The target is the MITD1 C-terminal phospholipase D-like domain-containing protein of Heligmosomoides polygyrus.

Target sequence: MEQRKIEANSVGHGYDKIFGRCLDEKLTAVHVQDAYVCAHHQIMNFVRFCELVVSGAPNIRCINLLTGMEGRNSQSAFDELARSLEKVNVVLKVEFSSSLHDREIRFNNGWIVKIGRGLDYFKNPGKYVLGASDLNFRPCHETIVDIMRQKK

Starting minibinder sequence: SDEEKVKKYKKKLDEALELYAKTGTNVAEVRKLYYLLHAAAKRAGDLETVAYALRKLAEFEATQ

Modelled complex:
């Protein structure tokens, strides 16, 4: 088990830095539980997470998202992402729930990552600034990251 | 290592492209391997392979 604290206004915490170690040849499915994947920027964060998974896990076949009921208003965005992932032989499954409390990401190779703010731990960037595009340059909110590995 | 992954993905990509050429199938796997190769090459600092992967993927997509 590893716990990290992301300090307020710190940089260098893109998804590759948090999740990169979780991506290997054993990984075939990822389960994302986060009540707040509904606003445009939150969905863009989820797209970036999917890009990381596709480009780092050669045997990935399925990405599952369980999010809050407000995500239903963004069904067309999720449908568009699903079509994009199908082009690389990955199925996106999206479900909605009104009772989510925990934010966690489970990798079926045994990694579990819990982030207090879920995937949405970045501060709002300005338009024409460093960090507007590359999440490793984007300042963060303070949050705790727990990285766990279940033993075989 | 990322250098070993670059070599591995180049080999797998050659095999996937050969299957595609013979059968017209396997498009999704070719795409995935280009993404895997690109990411591994970037981590390895292999800028020639990064540029190659992007160009070849663009050429491949133009035929789809």
């Amino acid at each position: 088990m590893e716990q990290r604290k992301i300090e307020a206004n710190s940089v260098g915490h893109g998804y590759d830095k948090i999740f990169g170690r979780c991506l290997d040849e054993k990984l075939t499915a990822v389960h994302v539980q986060d009540a707040y994947v509904c606003a445009h920027h939150q969905i863009m964060n989820f797209v970036r997470f999917c890009e990381l998974v596709v480009s780092g896990a050669p045997n990935i076949r399925c990405i599952n998202l369980l999010t809050g009921m407000e995500g239903r208003n963004s069904q067309s965005a999720f449908d568009e992402l699903a079509r994009s992932l199908e082009k690389v032989n990955v199925v996106l499954k999206v479900e909605f729930s009104s009772s989510l409390h925990d934010r966690e990401i489970r990798f079926n190779n045994g990694w579990i990552v819990k982030i207090g703010r879920g995937l949405d731990y970045f501060k709002n960037p300005g338009k024409y600034v460093l960090g507007a595009s590359d999440l490793n340059f984007r300042p963060c909110h303070e949050t705790i990251v727990d990285i766990m590995r279940q033993k075989k | 290592s990322d250098e070993e992954k670059v070599k591995k993905y180049k080999k797998k990509l050659d095999e996937a492209l050969e299957l595609y050429a013979k059968t017209g199938t396997n498009v999704a796997e070719v795409r995935k391997l280009y993404y895997l190769l690109h990411a591994a090459a970037k981590r390895a600092g292999d800028l020639e392979t990064v540029a190659y992967a992007l160009r070849k993927l663009a050429e491949f997509e133009a035929t789809q």

Every structure and binding effect here is a computed estimate, not a measurement.

Step 1. What does K12R/R31W do to the binder? K12, in its first helix, has no steady target contact, while R31, in its second, rests against target K87.

Prediction: A gain, making this the working design. R12 grazes target P58 and W31 brushes K87 and V88. Binder K32 adds a hydrogen bond to the V88 backbone, and Y35 reaches target V54. Removing a positive charge beside K87 may help, but neither mutation is tested alone.

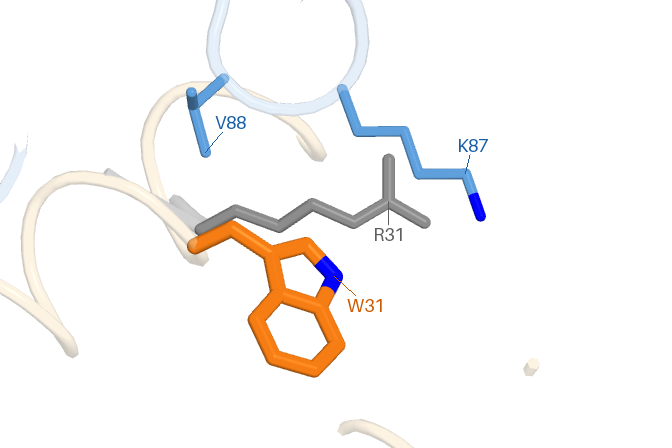
R31W beside target K87 and V88, with the old side chain gray, the new one orange and target residues blue. In every panel, a dashed line is a polar contact in that particular model; the discussion ignores those that don't recur across predictions.

Step 2. How does A28Y fare? Binder A28, in the second helix, nestles against target V88 and N89.

Prediction: A large loss, with no reliable placement of the binder. A tyrosine ring probably needs more room than this spot offers.

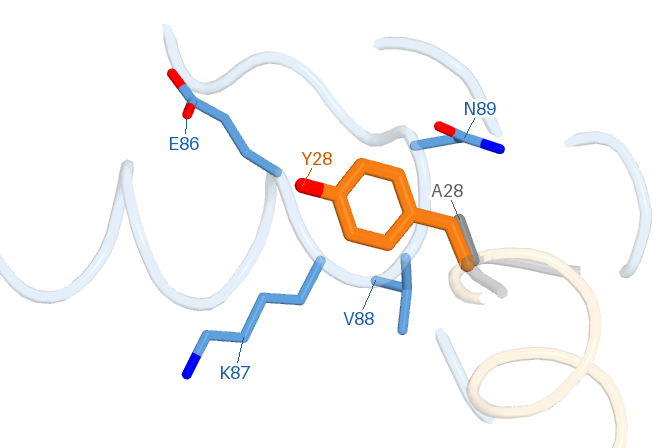
A28Y with target E86, K87, V88 and N89.

Step 3. What about A28V/L36F? Besides changing the alanine next to V88 and N89, this replaces a second-helix leucine lying across target S55, G56 and P58.

Prediction: The loss is large and the binding arrangement uncertain. Both side chains grow, so either could crowd the target.

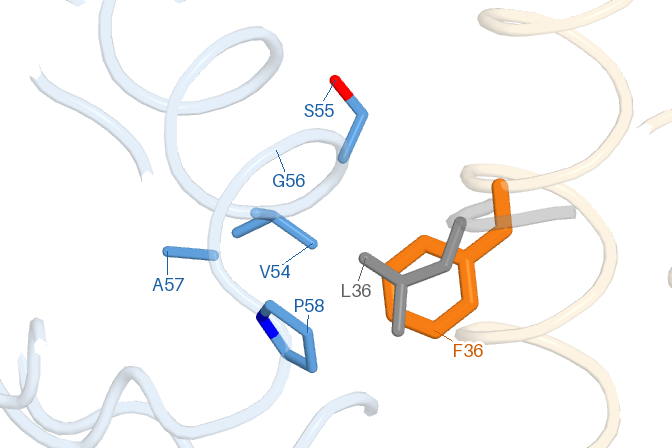
L36F with target V54 through P58.

Step 4. What happens with L36V, which shortens the side chain facing target S55, G56 and P58?

Prediction: A gain, and L36V joins the working design. Valine keeps S55 and P58 but leaves G56, and binder Y35 gives up a contact with S55. In the first helix, K8 and Y9 settle against target E25, with Y9 hydrogen bonding to it. The smaller residue may let the binder seat more snugly.

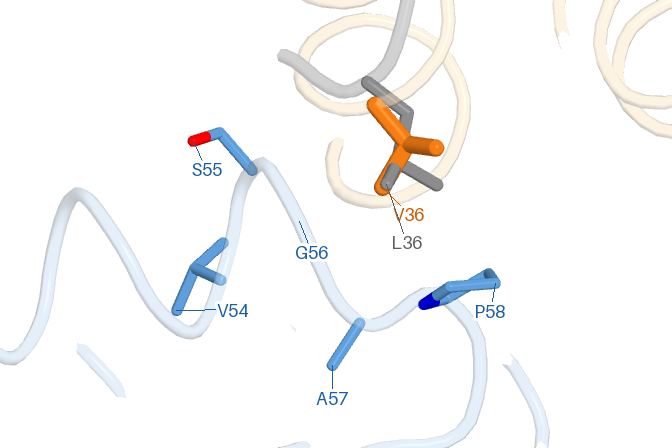
L36V with target V54 through P58.

Step 5. How does A28V/K32I compare? Binder A28 meets target V88 and N89. One turn along, K32 touches P58 and V88 and hydrogen bonds to the I60 backbone, close to the like charge of target R61.

Prediction: No dependable complex emerges, and the loss is large. Isoleucine removes the charge but cannot make lysine's side-chain hydrogen bond, and valine may be too bulky at 28.

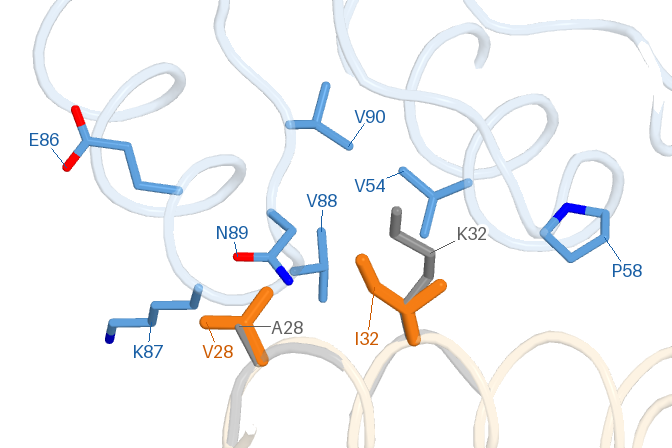
A28V/K32I overlaid on the earlier design's pose, with target V54, P58 and E86 through V90.

Step 6. And A28V/K32L, again replacing the alanine by target V88 and the lysine that reaches the I60 backbone?

Prediction: This too is a large loss, with the binder's position unresolved. Moving the branch farther along side chain 32 does not rescue the pair.

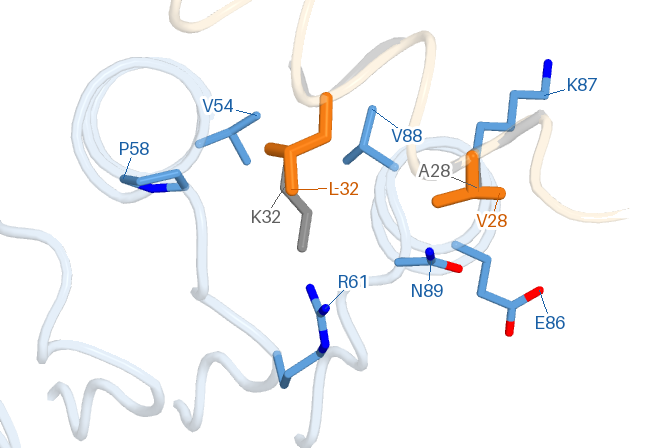
A28V/K32L overlaid on the earlier design's pose, with target V54, P58, R61 and E86 through N89.

Step 7. What does K32L do alone, at the position touching target P58, I60 and V88?

Prediction: Even with A28 intact, there is a large loss and no trustworthy fit. Lysine's hydrogen bond and flexible reach apparently outweigh any repulsion from R61.

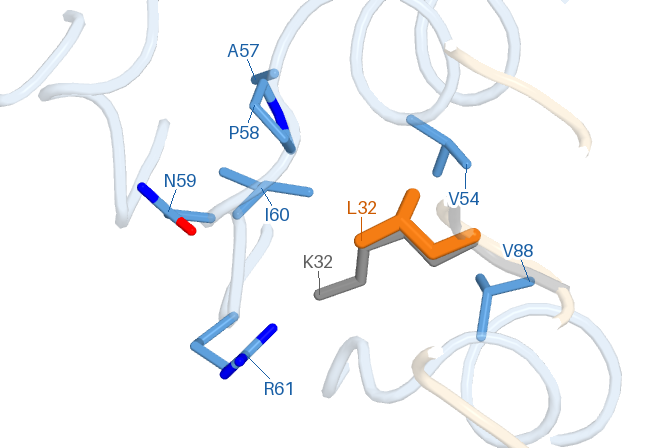
K32L overlaid on the earlier design's pose, with target V54, A57 through R61, and V88.

Step 8. What follows from E29I? Binder E29, in the second helix, forms a salt bridge with target R61 and a hydrogen bond to N89.

Prediction: A large loss. Isoleucine only skims N89, and a hydrogen bond from binder R12 to target N59 also disappears. A hydrocarbon side chain seems a poor partner for these polar loop residues.

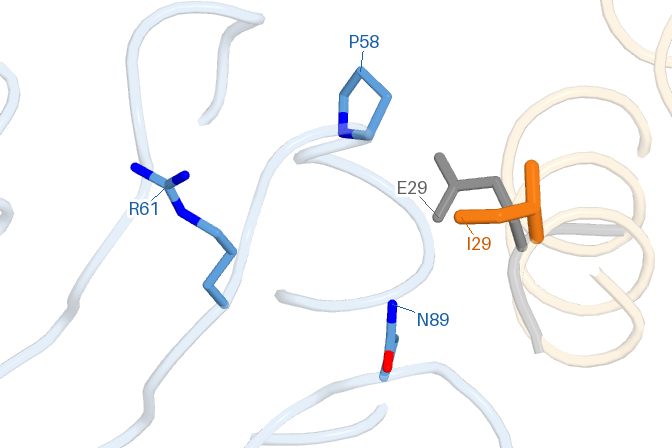
E29I with target P58, R61 and N89.

Step 9. How does Y35F/V36Y fare? In the binder's second helix, Y35 leans on target V54 and V88, and V36 on S55 and P58.

Prediction: The pair brings a large loss and leaves the docking in doubt. Either the missing hydroxyl at 35 or the added ring at 36 could be responsible.

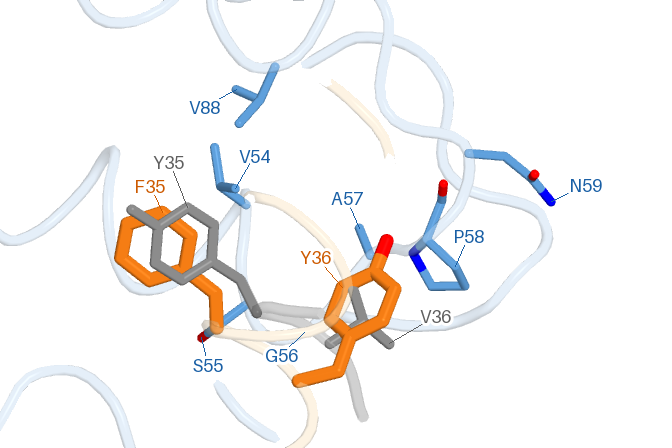
Y35F/V36Y with target V54 through N59, and V88.

Step 10. What about V36Y by itself, opposite target S55 and P58?

Prediction: It suffices for a large loss, again without a credible placement. The surface here probably leaves too little space for an aromatic ring.

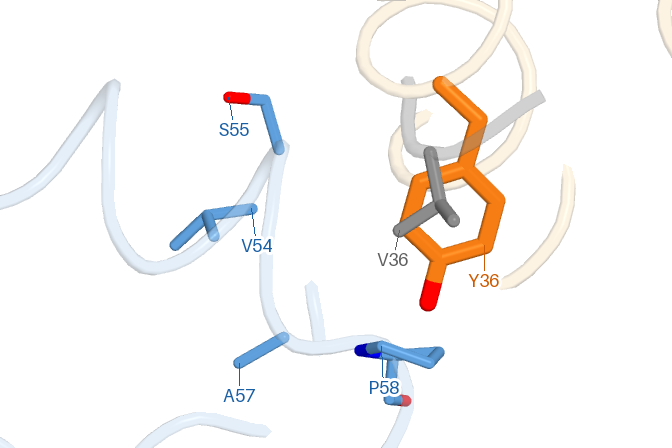
V36Y with target V54, S55, A57 and P58.

Step 11. What is the effect of E29A/K32M? Binder E29 pairs with target R61 and N89, while K32 bonds to the I60 backbone.

Prediction: A large loss, with no well-defined complex. Methionine resembles lysine in shape but lacks its amino group, and alanine cannot form a salt bridge. Both mutations may contribute.

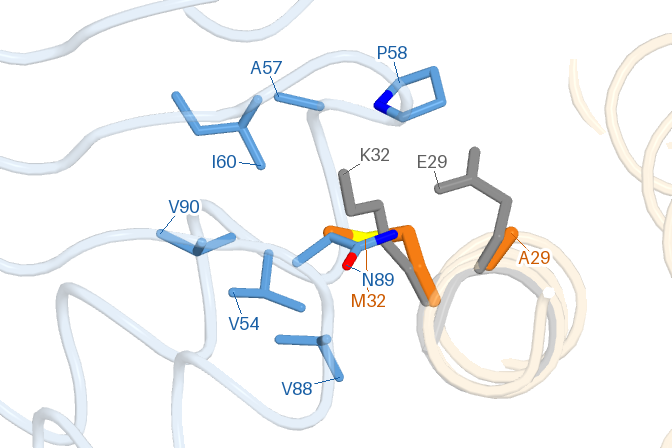
E29A/K32M overlaid on the earlier design's pose, with target V54, A57, P58, I60 and V88 through V90.

Step 12. How does Y35F/V36L compare? It removes the hydroxyl from the ring against target V54 and V88 and restores the original leucine beside S55 and P58.

Prediction: The result is a large loss. F35 touches V54, S55 and V88, and L36 touches S55, G56 and P58, but binder Y9 lets go of E25 and R12 loses its bond to N59. Echoing step 4, leucine may hold the first helix away, though Y35F could share the blame.

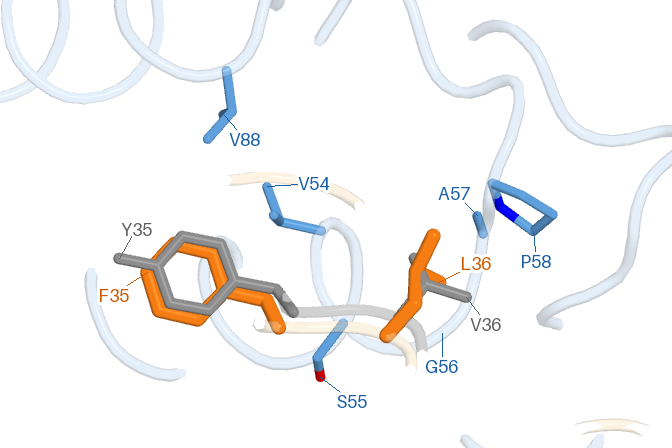
Y35F/V36L with target V54 through P58, and V88.

Step 13. What does A28I do where alanine meets target V88 and N89?

Prediction: The binder finds no convincing position, and the loss is large. As with tyrosine, excess bulk is the likely cause.

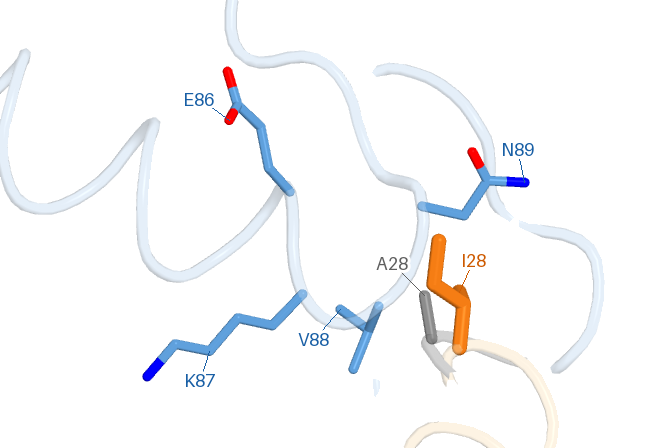
A28I with target E86 through N89.

Step 14. What comes of E29F/Y35A? Binder E29 is the partner of target R61 and N89, and Y35 covers V54 and V88.

Prediction: A large loss, with the arrangement unclear. The pair gives up both polar bonds and a ring suited to hydrophobic valines, and their effects cannot be separated.

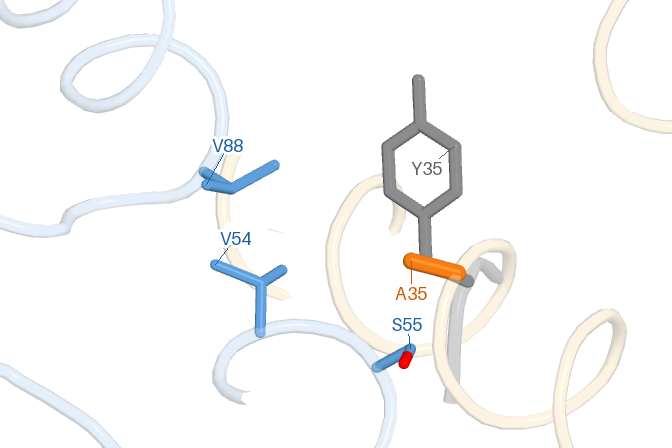
Y35A with target V54, S55 and V88.

Step 15. How does K8R/L13F fare? In the binder's first helix, K8 lies against target E25 and forms a salt bridge with it, while L13 has no lasting target contact.

Prediction: A large gain, and both mutations enter the working design. R8 keeps the salt bridge, F13 makes no steady target contact, and binder K32 slips off P58. These contacts do not explain the gain. Arginine may pair better with E25, or phenylalanine may firm up the binder's fold.

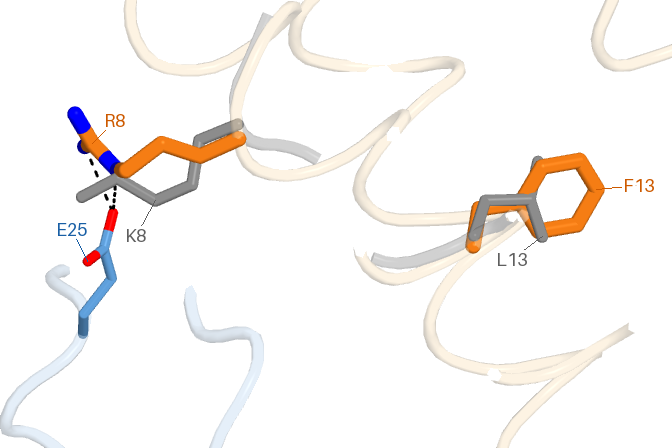
K8R/L13F with target E25.

Step 16. What about Y9V/A28T? Binder Y9 hydrogen bonds to target E25 and rests on it and P58, while A28 adjoins V88 and N89.

Prediction: The design suffers a large loss. V9 has no stable target contact, while T28 touches K87, V88 and N89. Binder K32 gains a hydrogen bond to the P58 backbone, but A39 leaves target S55. Losing tyrosine's reach, crowding at 28, or both may be the cause.

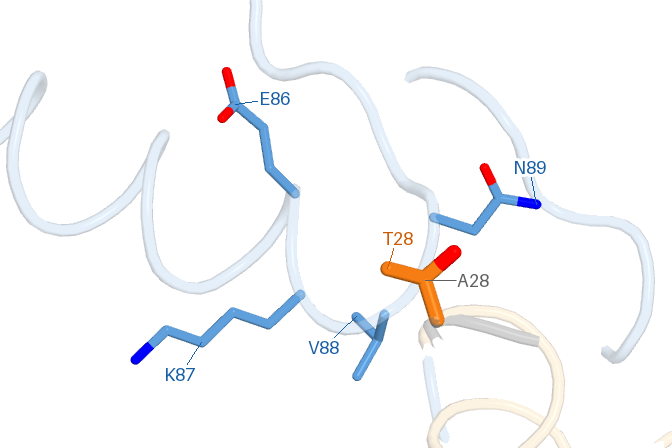
A28T with target E86 through N89.

Step 17. What happens with Y9K/R12M? Binder Y9 spans target E25 and P58, and R12 hydrogen bonds to N59.

Prediction: A loss. K9 only grazes P58 and forms no salt bridge with E25. M12 and binder L33 contact P58, and K32 bonds to its backbone, while A39 parts from S55. The new contacts apparently fail to repay the lost hydrogen bonds to E25 and N59.

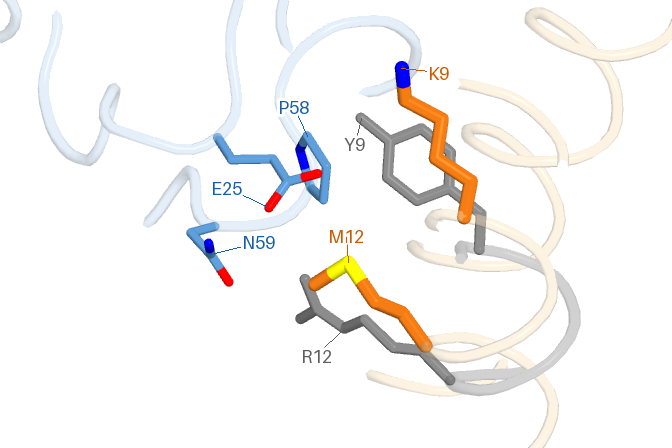
Y9K/R12M with target E25, P58 and N59.

The best design is the one from step 15, carrying K8R/K12R/L13F/R31W/L36V. It has a confidently modelled interface and a large predicted gain over the start.

Final sequence: SDEEKVKRYKKRFDEALELYAKTGTNVAEVWKLYYVLHAAAKRAGDLETVAYALRKLAEFEATQ

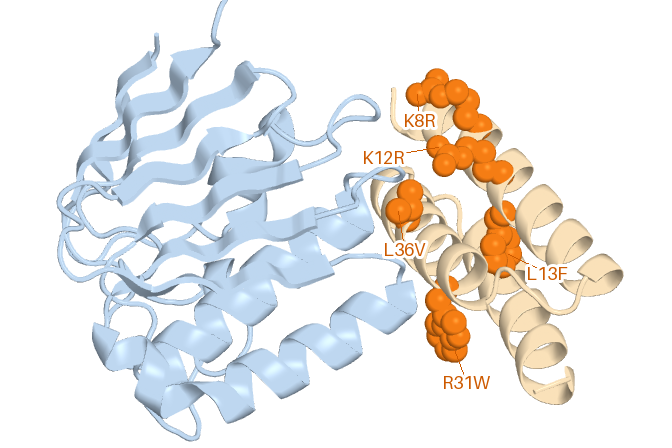
The final complex, with the target pale blue, the binder pale orange and side chains that differ from the start as orange spheres.

For this target, the predictions favor a second binder helix with compact side chains at the close contacts: alanine at 28 against target V88 and N89, and valine at 36 against S55 and P58. Between them, they favor glutamate at 29 for R61 and N89, and lysine at 32 for the I60 backbone. Y35 and A39 complete this face against V88 and S55, although Y35 is never changed alone and A39 is untested.

On the first helix, the favored design offers R8 and Y9 to target E25, and R12 to N59. It also carries F13 and W31, which have no steady contact in the final complex and whose separate contributions are unknown. The predictions argue against enlarging position 28, putting an aromatic ring at 36, or trading the charged residues at 29 and 32 for hydrophobic ones.